Reshaping a nanobody interface with a Micromonospora flavin reductase

Target, a flavin reductase from Micromonospora or possibly one domain of it: MRRPHLPLRPLWICAACARPWPCGEARVDLVRRYADDPAGLAGHLAGLLREATTDLDWICPEPPDPATIRRRFLGWSERMRHG

Starting binder, a nanobody (VHH): EVQLVESGGGLVQPGGSLRLSCAASGRTENILMMAWYRQAPGKGRELVAGILGQIIIEYADSVKGRFTISRDNAKNTLYLQMNSLRPEDTAVYYCVAFAPSSDSDSGYGFDIVGYWGQGTLVTVSS

The site had two main parts. A target loop offered the nonpolar side chains of Leu8, Pro10, Leu11, Ile13 and Ala18, which met binder Met33, Leu52 and Phe98, among others. A second target stretch, from Leu56 to Arg72, mixed nonpolar and charged residues and faced mostly CDR3, the nanobody's third binding loop. Numbering is sequential along each chain and follows no antibody scheme.

Every structure and effect described here came from a computer prediction of the interface, not from measurement. Each variant carried mutations in the binder and was compared with the baseline, the best design up to that point.

The first variant changed Tyr108 to Arg and Gly109 to His, and the modelled interface improved. Arg108 lay against target Asp65 as the tyrosine had, while His109 brushed target Glu62, Asp65 and Thr68, where glycine had made no lasting contact. Binder Asp111 gained target Pro20, and binder Pro100 loosened from target Pro61. A positive charge near acidic residues may have helped, as may a side chain at 109. Both mutations entered the baseline.

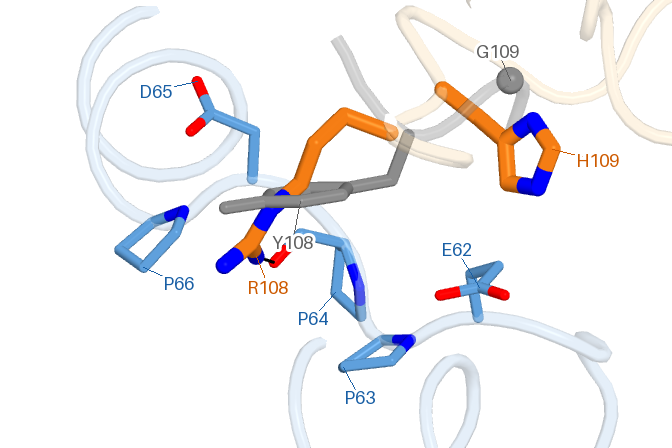
Tyr108 to Arg and Gly109 to His beside target Glu62 through Pro66, with old side chains gray, new ones orange and target residues blue. The close-ups each come from a single predicted structure, whose polar contacts are dashed; the text counts only contacts that most of the models share.

With Phe110 to Trp and Ile112 to Leu, the nanobody was predicted to bind more weakly. In the baseline, Phe110 only grazed target Thr68, whereas Ile112 nestled among target Leu11, Ile13, Leu56 and Cys60. The variant could not be placed reliably on the target, so either the larger ring or leucine's different branching could have been responsible.

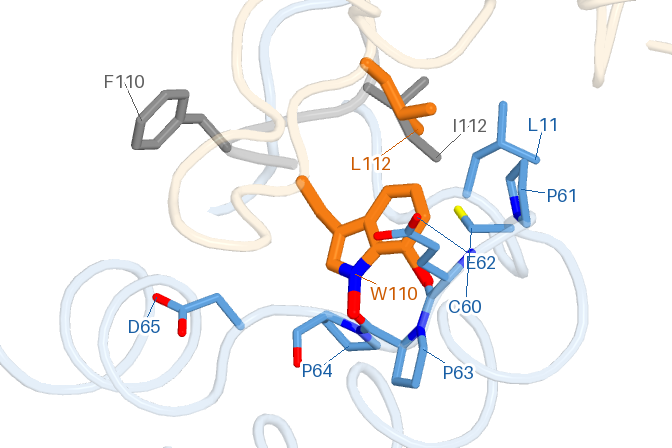
Phe110 to Trp and Ile112 to Leu near target Leu11 and Cys60 through Asp65.

Changing Phe98 to Val and Ile112 to Trp made the modelled interface deteriorate sharply. Phe98, in CDR3, had covered target Leu11, Ile13 and Ala18, sharing the first two with binder Ile112. No dependable structure emerged, but shrinking one side chain while enlarging the other plausibly spoiled their joint fit to this hydrophobic patch.

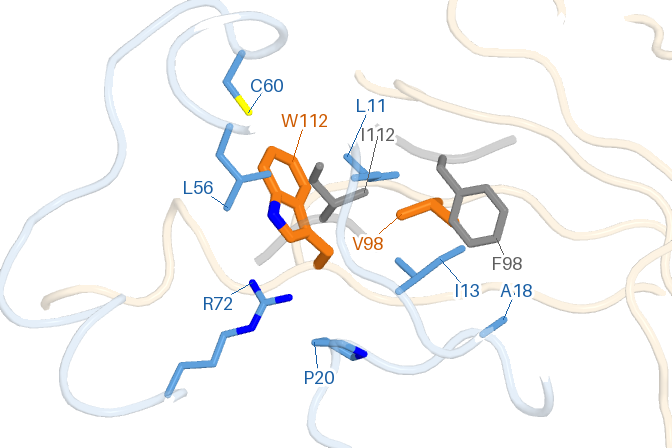
Phe98 to Val and Ile112 to Trp with target Leu11, Ile13, Ala18, Leu56 and Cys60.

Phe98 to Val was next paired with Ile112 to Leu, and predicted binding was much weaker. The new contacts were uncertain. Both side chains stayed hydrophobic and position 112 kept its volume, which suggested that the patch around target Leu11 and Ile13 required a particular shape as well as nonpolar chemistry.

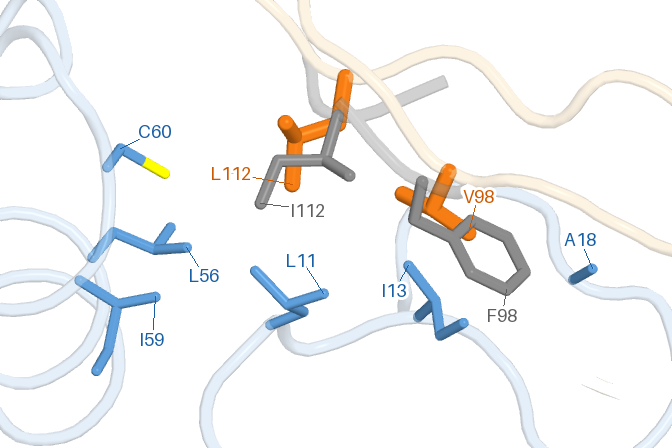
Phe98 to Val and Ile112 to Leu among target Leu11, Ile13, Ala18 and Leu56.

When Phe98 to Leu was combined with Pro100 to Ser, the modelled interface deteriorated greatly. Pro100 had lightly touched target Cys60 and Pro61, and neither replacement could be located with confidence. Leucine lacks phenylalanine's flat aromatic face, and serine frees a backbone that proline restrains, so either loss could have unsettled CDR3.

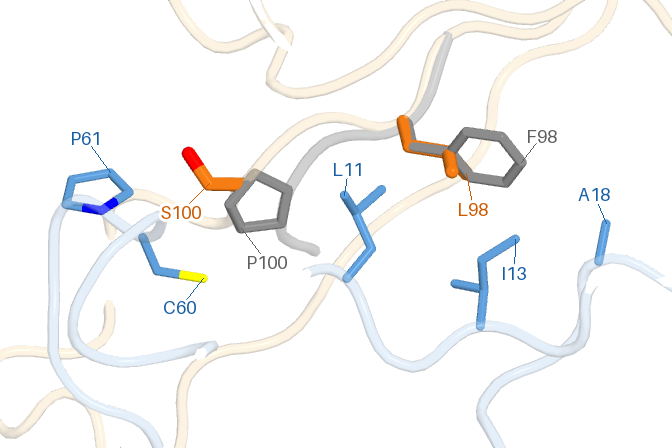
Phe98 to Leu and Pro100 to Ser, laid onto the earlier design's pose, with target Leu11, Ile13, Ala18, Cys60 and Pro61.

A variant carrying Phe98 to Val and Pro100 to Arg was predicted to bind more weakly. The loss was smaller than in the earlier Val98 variants. Arginine might have found some compensation near target Glu62, but without a trustworthy structure no contact supported that idea.

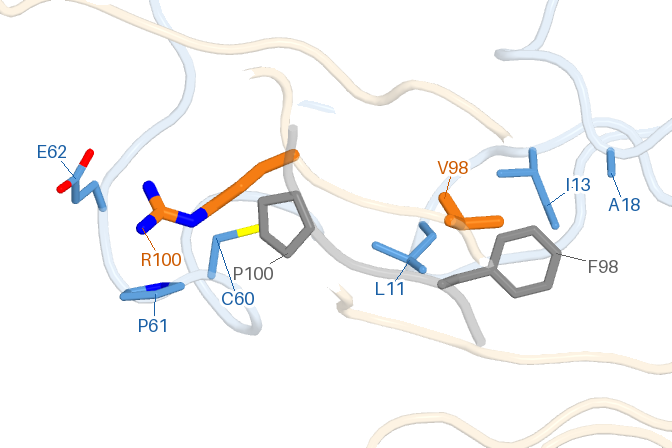
Phe98 to Val and Pro100 to Arg near target Leu11, Ile13, Ala18 and Cys60 through Glu62.

Phe98 to Val with Phe110 to Tyr brought a large deterioration in the modelled interface. The binder's placement was unresolved. Tyrosine added only a hydroxyl to a ring at the edge of target Thr68, so suspicion fell on the more engaged position 98, although the pair did not separate the effects.

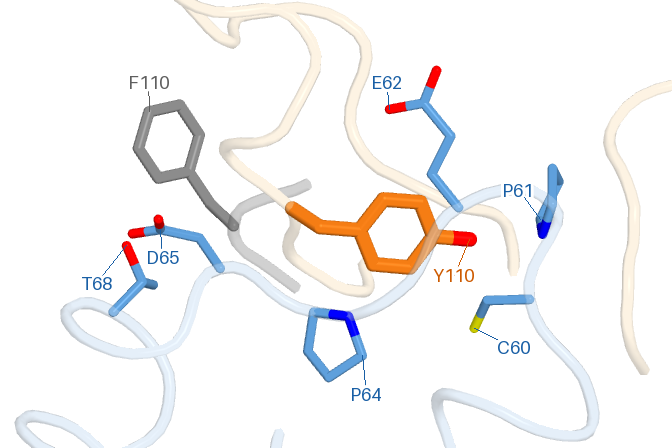
Phe110 to Tyr beside target Pro64, Asp65 and Thr68.

After the mutations Phe98 to Leu and Gly107 to Arg, the design was expected to bind far more weakly. Gly107 had skimmed target Glu62, a plausible partner for arginine, yet no convincing complex formed in the prediction. Any attraction may have been outweighed by losing the ring at 98 or glycine's flexibility.

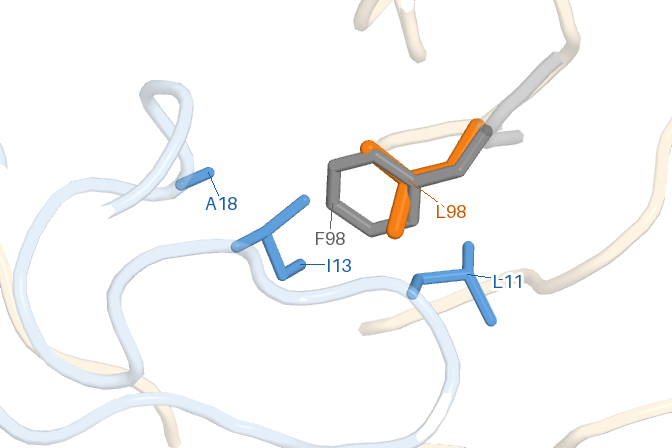
Phe98 to Leu facing target Leu11, Ile13 and Ala18.

Leu32 to Ser in CDR1 came with Leu52 to Tyr in CDR2, and the modelled interface deteriorated severely. Leu32 had rested on target Ile59, and Leu52 on target Pro10. The new arrangement could not be established, but serine probably gave up a hydrophobic contact, and tyrosine may have been too bulky against the proline.

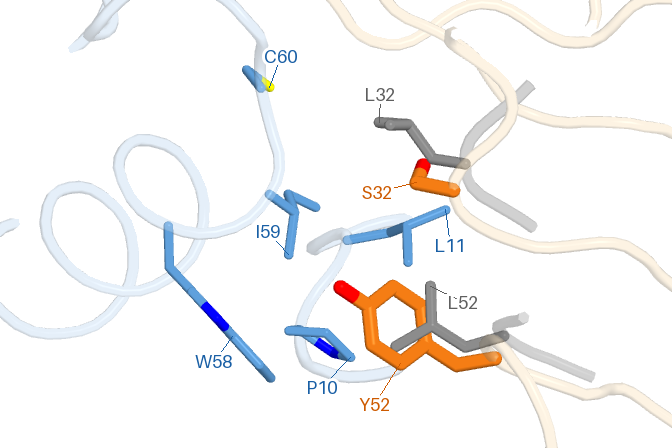
Leu32 to Ser and Leu52 to Tyr with target Pro10, Leu11, Trp58 and Ile59.

Phe110 to Asn and Asp111 to Leu left predicted binding essentially unchanged, and the baseline stood. Position 110 traded its faint touch on target Thr68 for contact with target Cys60. Leu111 still met target Pro20 but lost the aspartate's salt bridge to target Arg72. Either the ring and the salt bridge contributed little, or gains and losses cancelled.

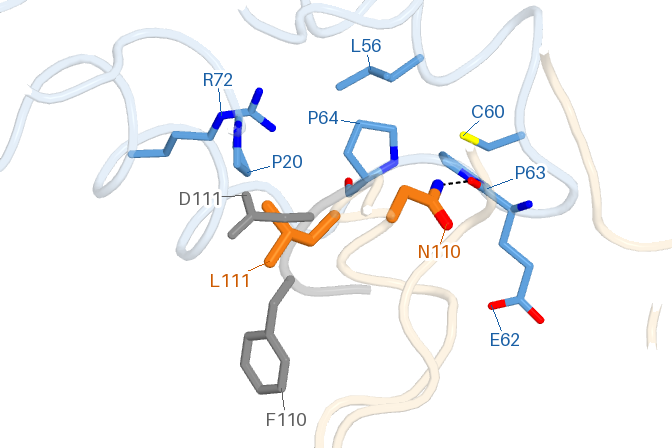
Phe110 to Asn and Asp111 to Leu, with the old binder laid onto the new pose, near target Pro20, Cys60 and Arg72.

With Gly53 to Arg and Phe98 to Val, the modelled interface deteriorated. In CDR2, where glycine had no stable partner, Arg53 lay against target Ile59 and hydrogen bonded to its backbone. Val98 kept target Leu11 and Ile13 but fell short of Ala18. Binder Leu32 moved from target Ile59 to target Leu11, which binder Leu52 also reached, and binder Tyr37 gained a hydrogen bond to the backbone of target Cys14. These additions apparently could not offset the lost packing.

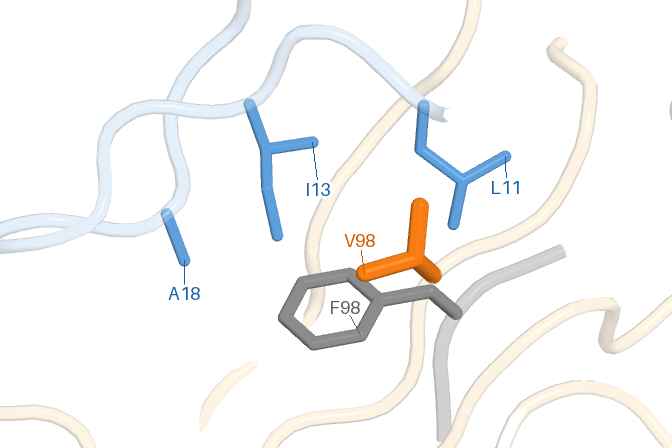
Phe98 to Val beside target Leu11, Ile13 and Ala18.

The pairing of Phe98 to Val with Phe110 to Trp was predicted to bind much more weakly. It gave no reliable contacts to inspect. Extra aromatic bulk at 110, which had sat near target Thr68, seemed no substitute for a ring over the hydrophobic loop.

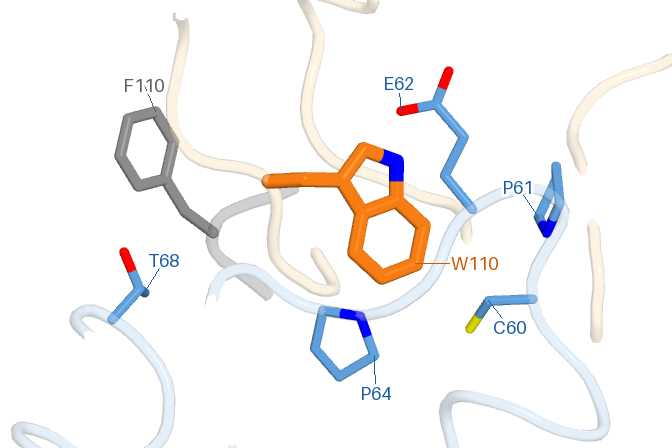
Phe110 to Trp near target Cys60, Pro64 and Thr68.

Gly53 to Arg was then combined with Phe110 to Leu, and the modelled interface improved. Arg53 just reached target Ile59, and Leu110 settled against target Thr68, which phenylalanine had only grazed. Binder Arg108 added contact with target Pro66, and binder His109 formed a backbone-to-backbone hydrogen bond with target Asp65. The smaller leucine may have let CDR3 sit closer, though neither mutation was tested alone. Both were carried forward.

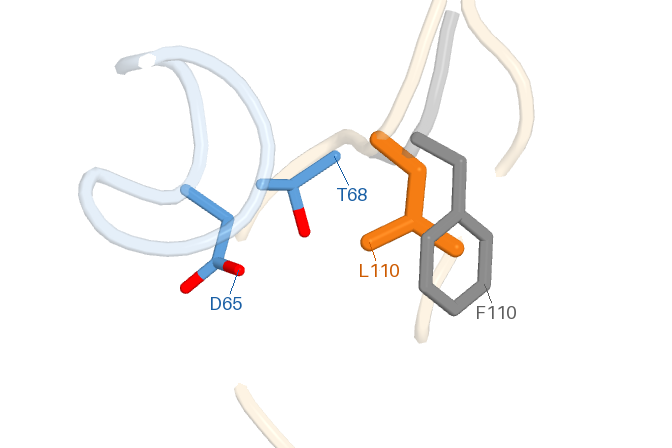
Phe110 to Leu with target Asp65 and Thr68.

On this baseline, Gly107 to Leu and Ile112 to Met greatly weakened predicted binding. Ile112 had touched target Leu11, Ile13 and Leu56, of which methionine kept only Leu11. Leu107 lost glycine's slight contact with target Glu62. Binder Leu32 also left target Ile59, and binder Arg108 left target Asp65 and Pro66. A poorer fit at 112 or a less flexible backbone at 107 may have displaced the loop.

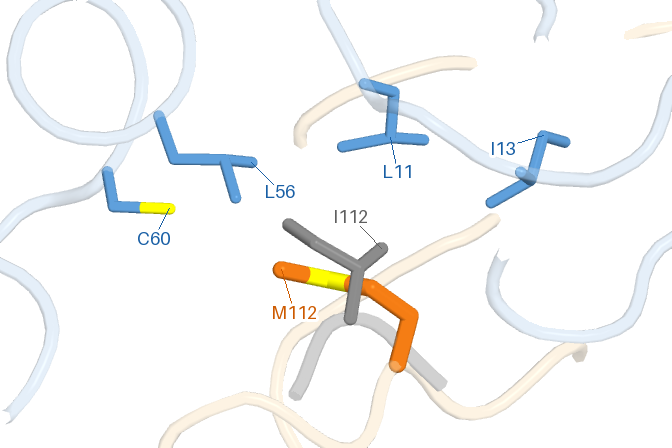
Ile112 to Met among target Leu11, Ile13, Leu56 and Cys60.

Arg108 to Gly and His109 to Gly caused the modelled interface to deteriorate. Arg108 had lain along target Pro64, Asp65 and Pro66, and His109 against target Cys60 and Pro64. The glycines made only glancing contacts, the backbone hydrogen bond to target Asp65 disappeared, and binder Asp111 left target Pro20. Removing both side chains probably cost packing and left the loop too mobile.

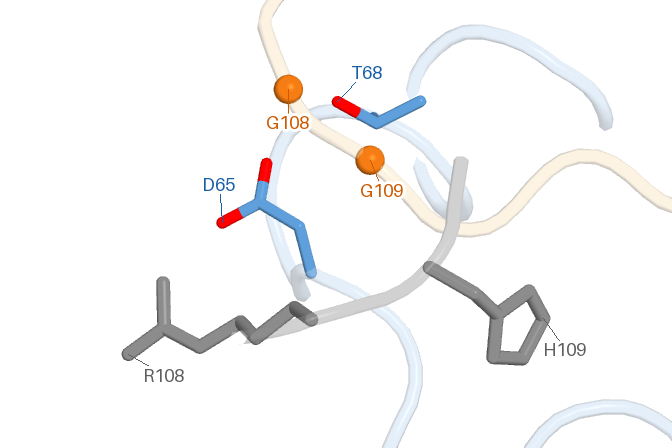
Arg108 to Gly and His109 to Gly, with the old binder laid onto the new pose, near target Asp65 and Thr68.

With Arg108 to His and His109 to Val, the nanobody was predicted to bind more tightly. His108 gave up the flanking prolines but hydrogen bonded to target Asp65. Val109 pressed against target Cys60 and Glu62, and its backbone bonded to that of target Pro63 as well as Asp65. Binder Leu110 gained target Asp65, while binder Asp111 lost target Pro20. Valine favors an extended backbone, which may have suited this pairing of chains. Both mutations were kept.

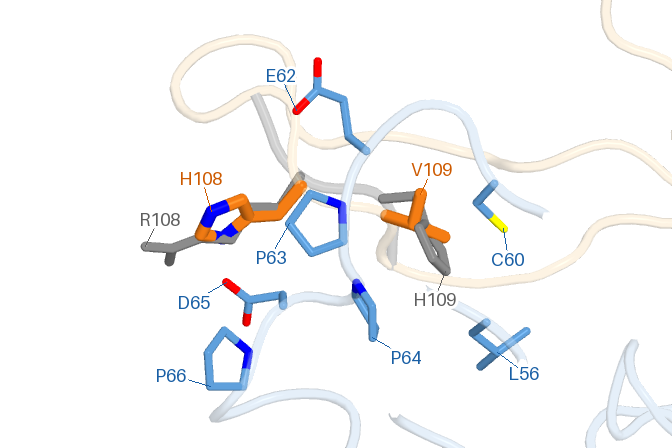
Arg108 to His and His109 to Val beside target Cys60 and Glu62 through Pro66.

That variant was the best overall, differing from the start by Gly53 to Arg, Tyr108 to His, Gly109 to Val and Phe110 to Leu. Its modelled interface was greatly improved over the starting one, although predicted with only moderate confidence.

Final binder: EVQLVESGGGLVQPGGSLRLSCAASGRTENILMMAWYRQAPGKGRELVAGILRQIIIEYADSVKGRFTISRDNAKNTLYLQMNSLRPEDTAVYYCVAFAPSSDSDSGHVLDIVGYWGQGTLVTVSS

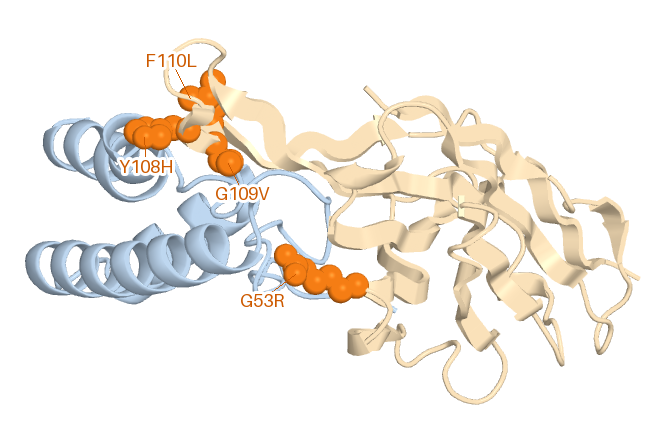
The whole final complex, with the target pale blue, the binder pale orange and side chains that differ from the start as orange spheres.

Against this target, the predictions favored a closely fitted hydrophobic core, with binder Phe98 over target Leu11, Ile13 and Ala18, and binder Ile112 against target Leu11, Ile13 and Leu56. Every variant that replaced either fared worse, though always alongside a second mutation. Around that core, the best design retained nonpolar Leu32, Met33, Leu52 and Trp116, and the hydrogen bond from binder Tyr37 to the backbone of target Ala15.

The room for predicted gains lay along target Ile59 through Thr68. There the favored binder combined arginine at 53, a hydrogen-bonding side chain at 108 for target Asp65, compact valine at 109 with its backbone paired to the target's, and leucine at 110. The predictions argued against smaller aliphatic residues at 98, against leucine, methionine or tryptophan at 112, against serine at 32 together with tyrosine at 52, and against glycine at both 108 and 109.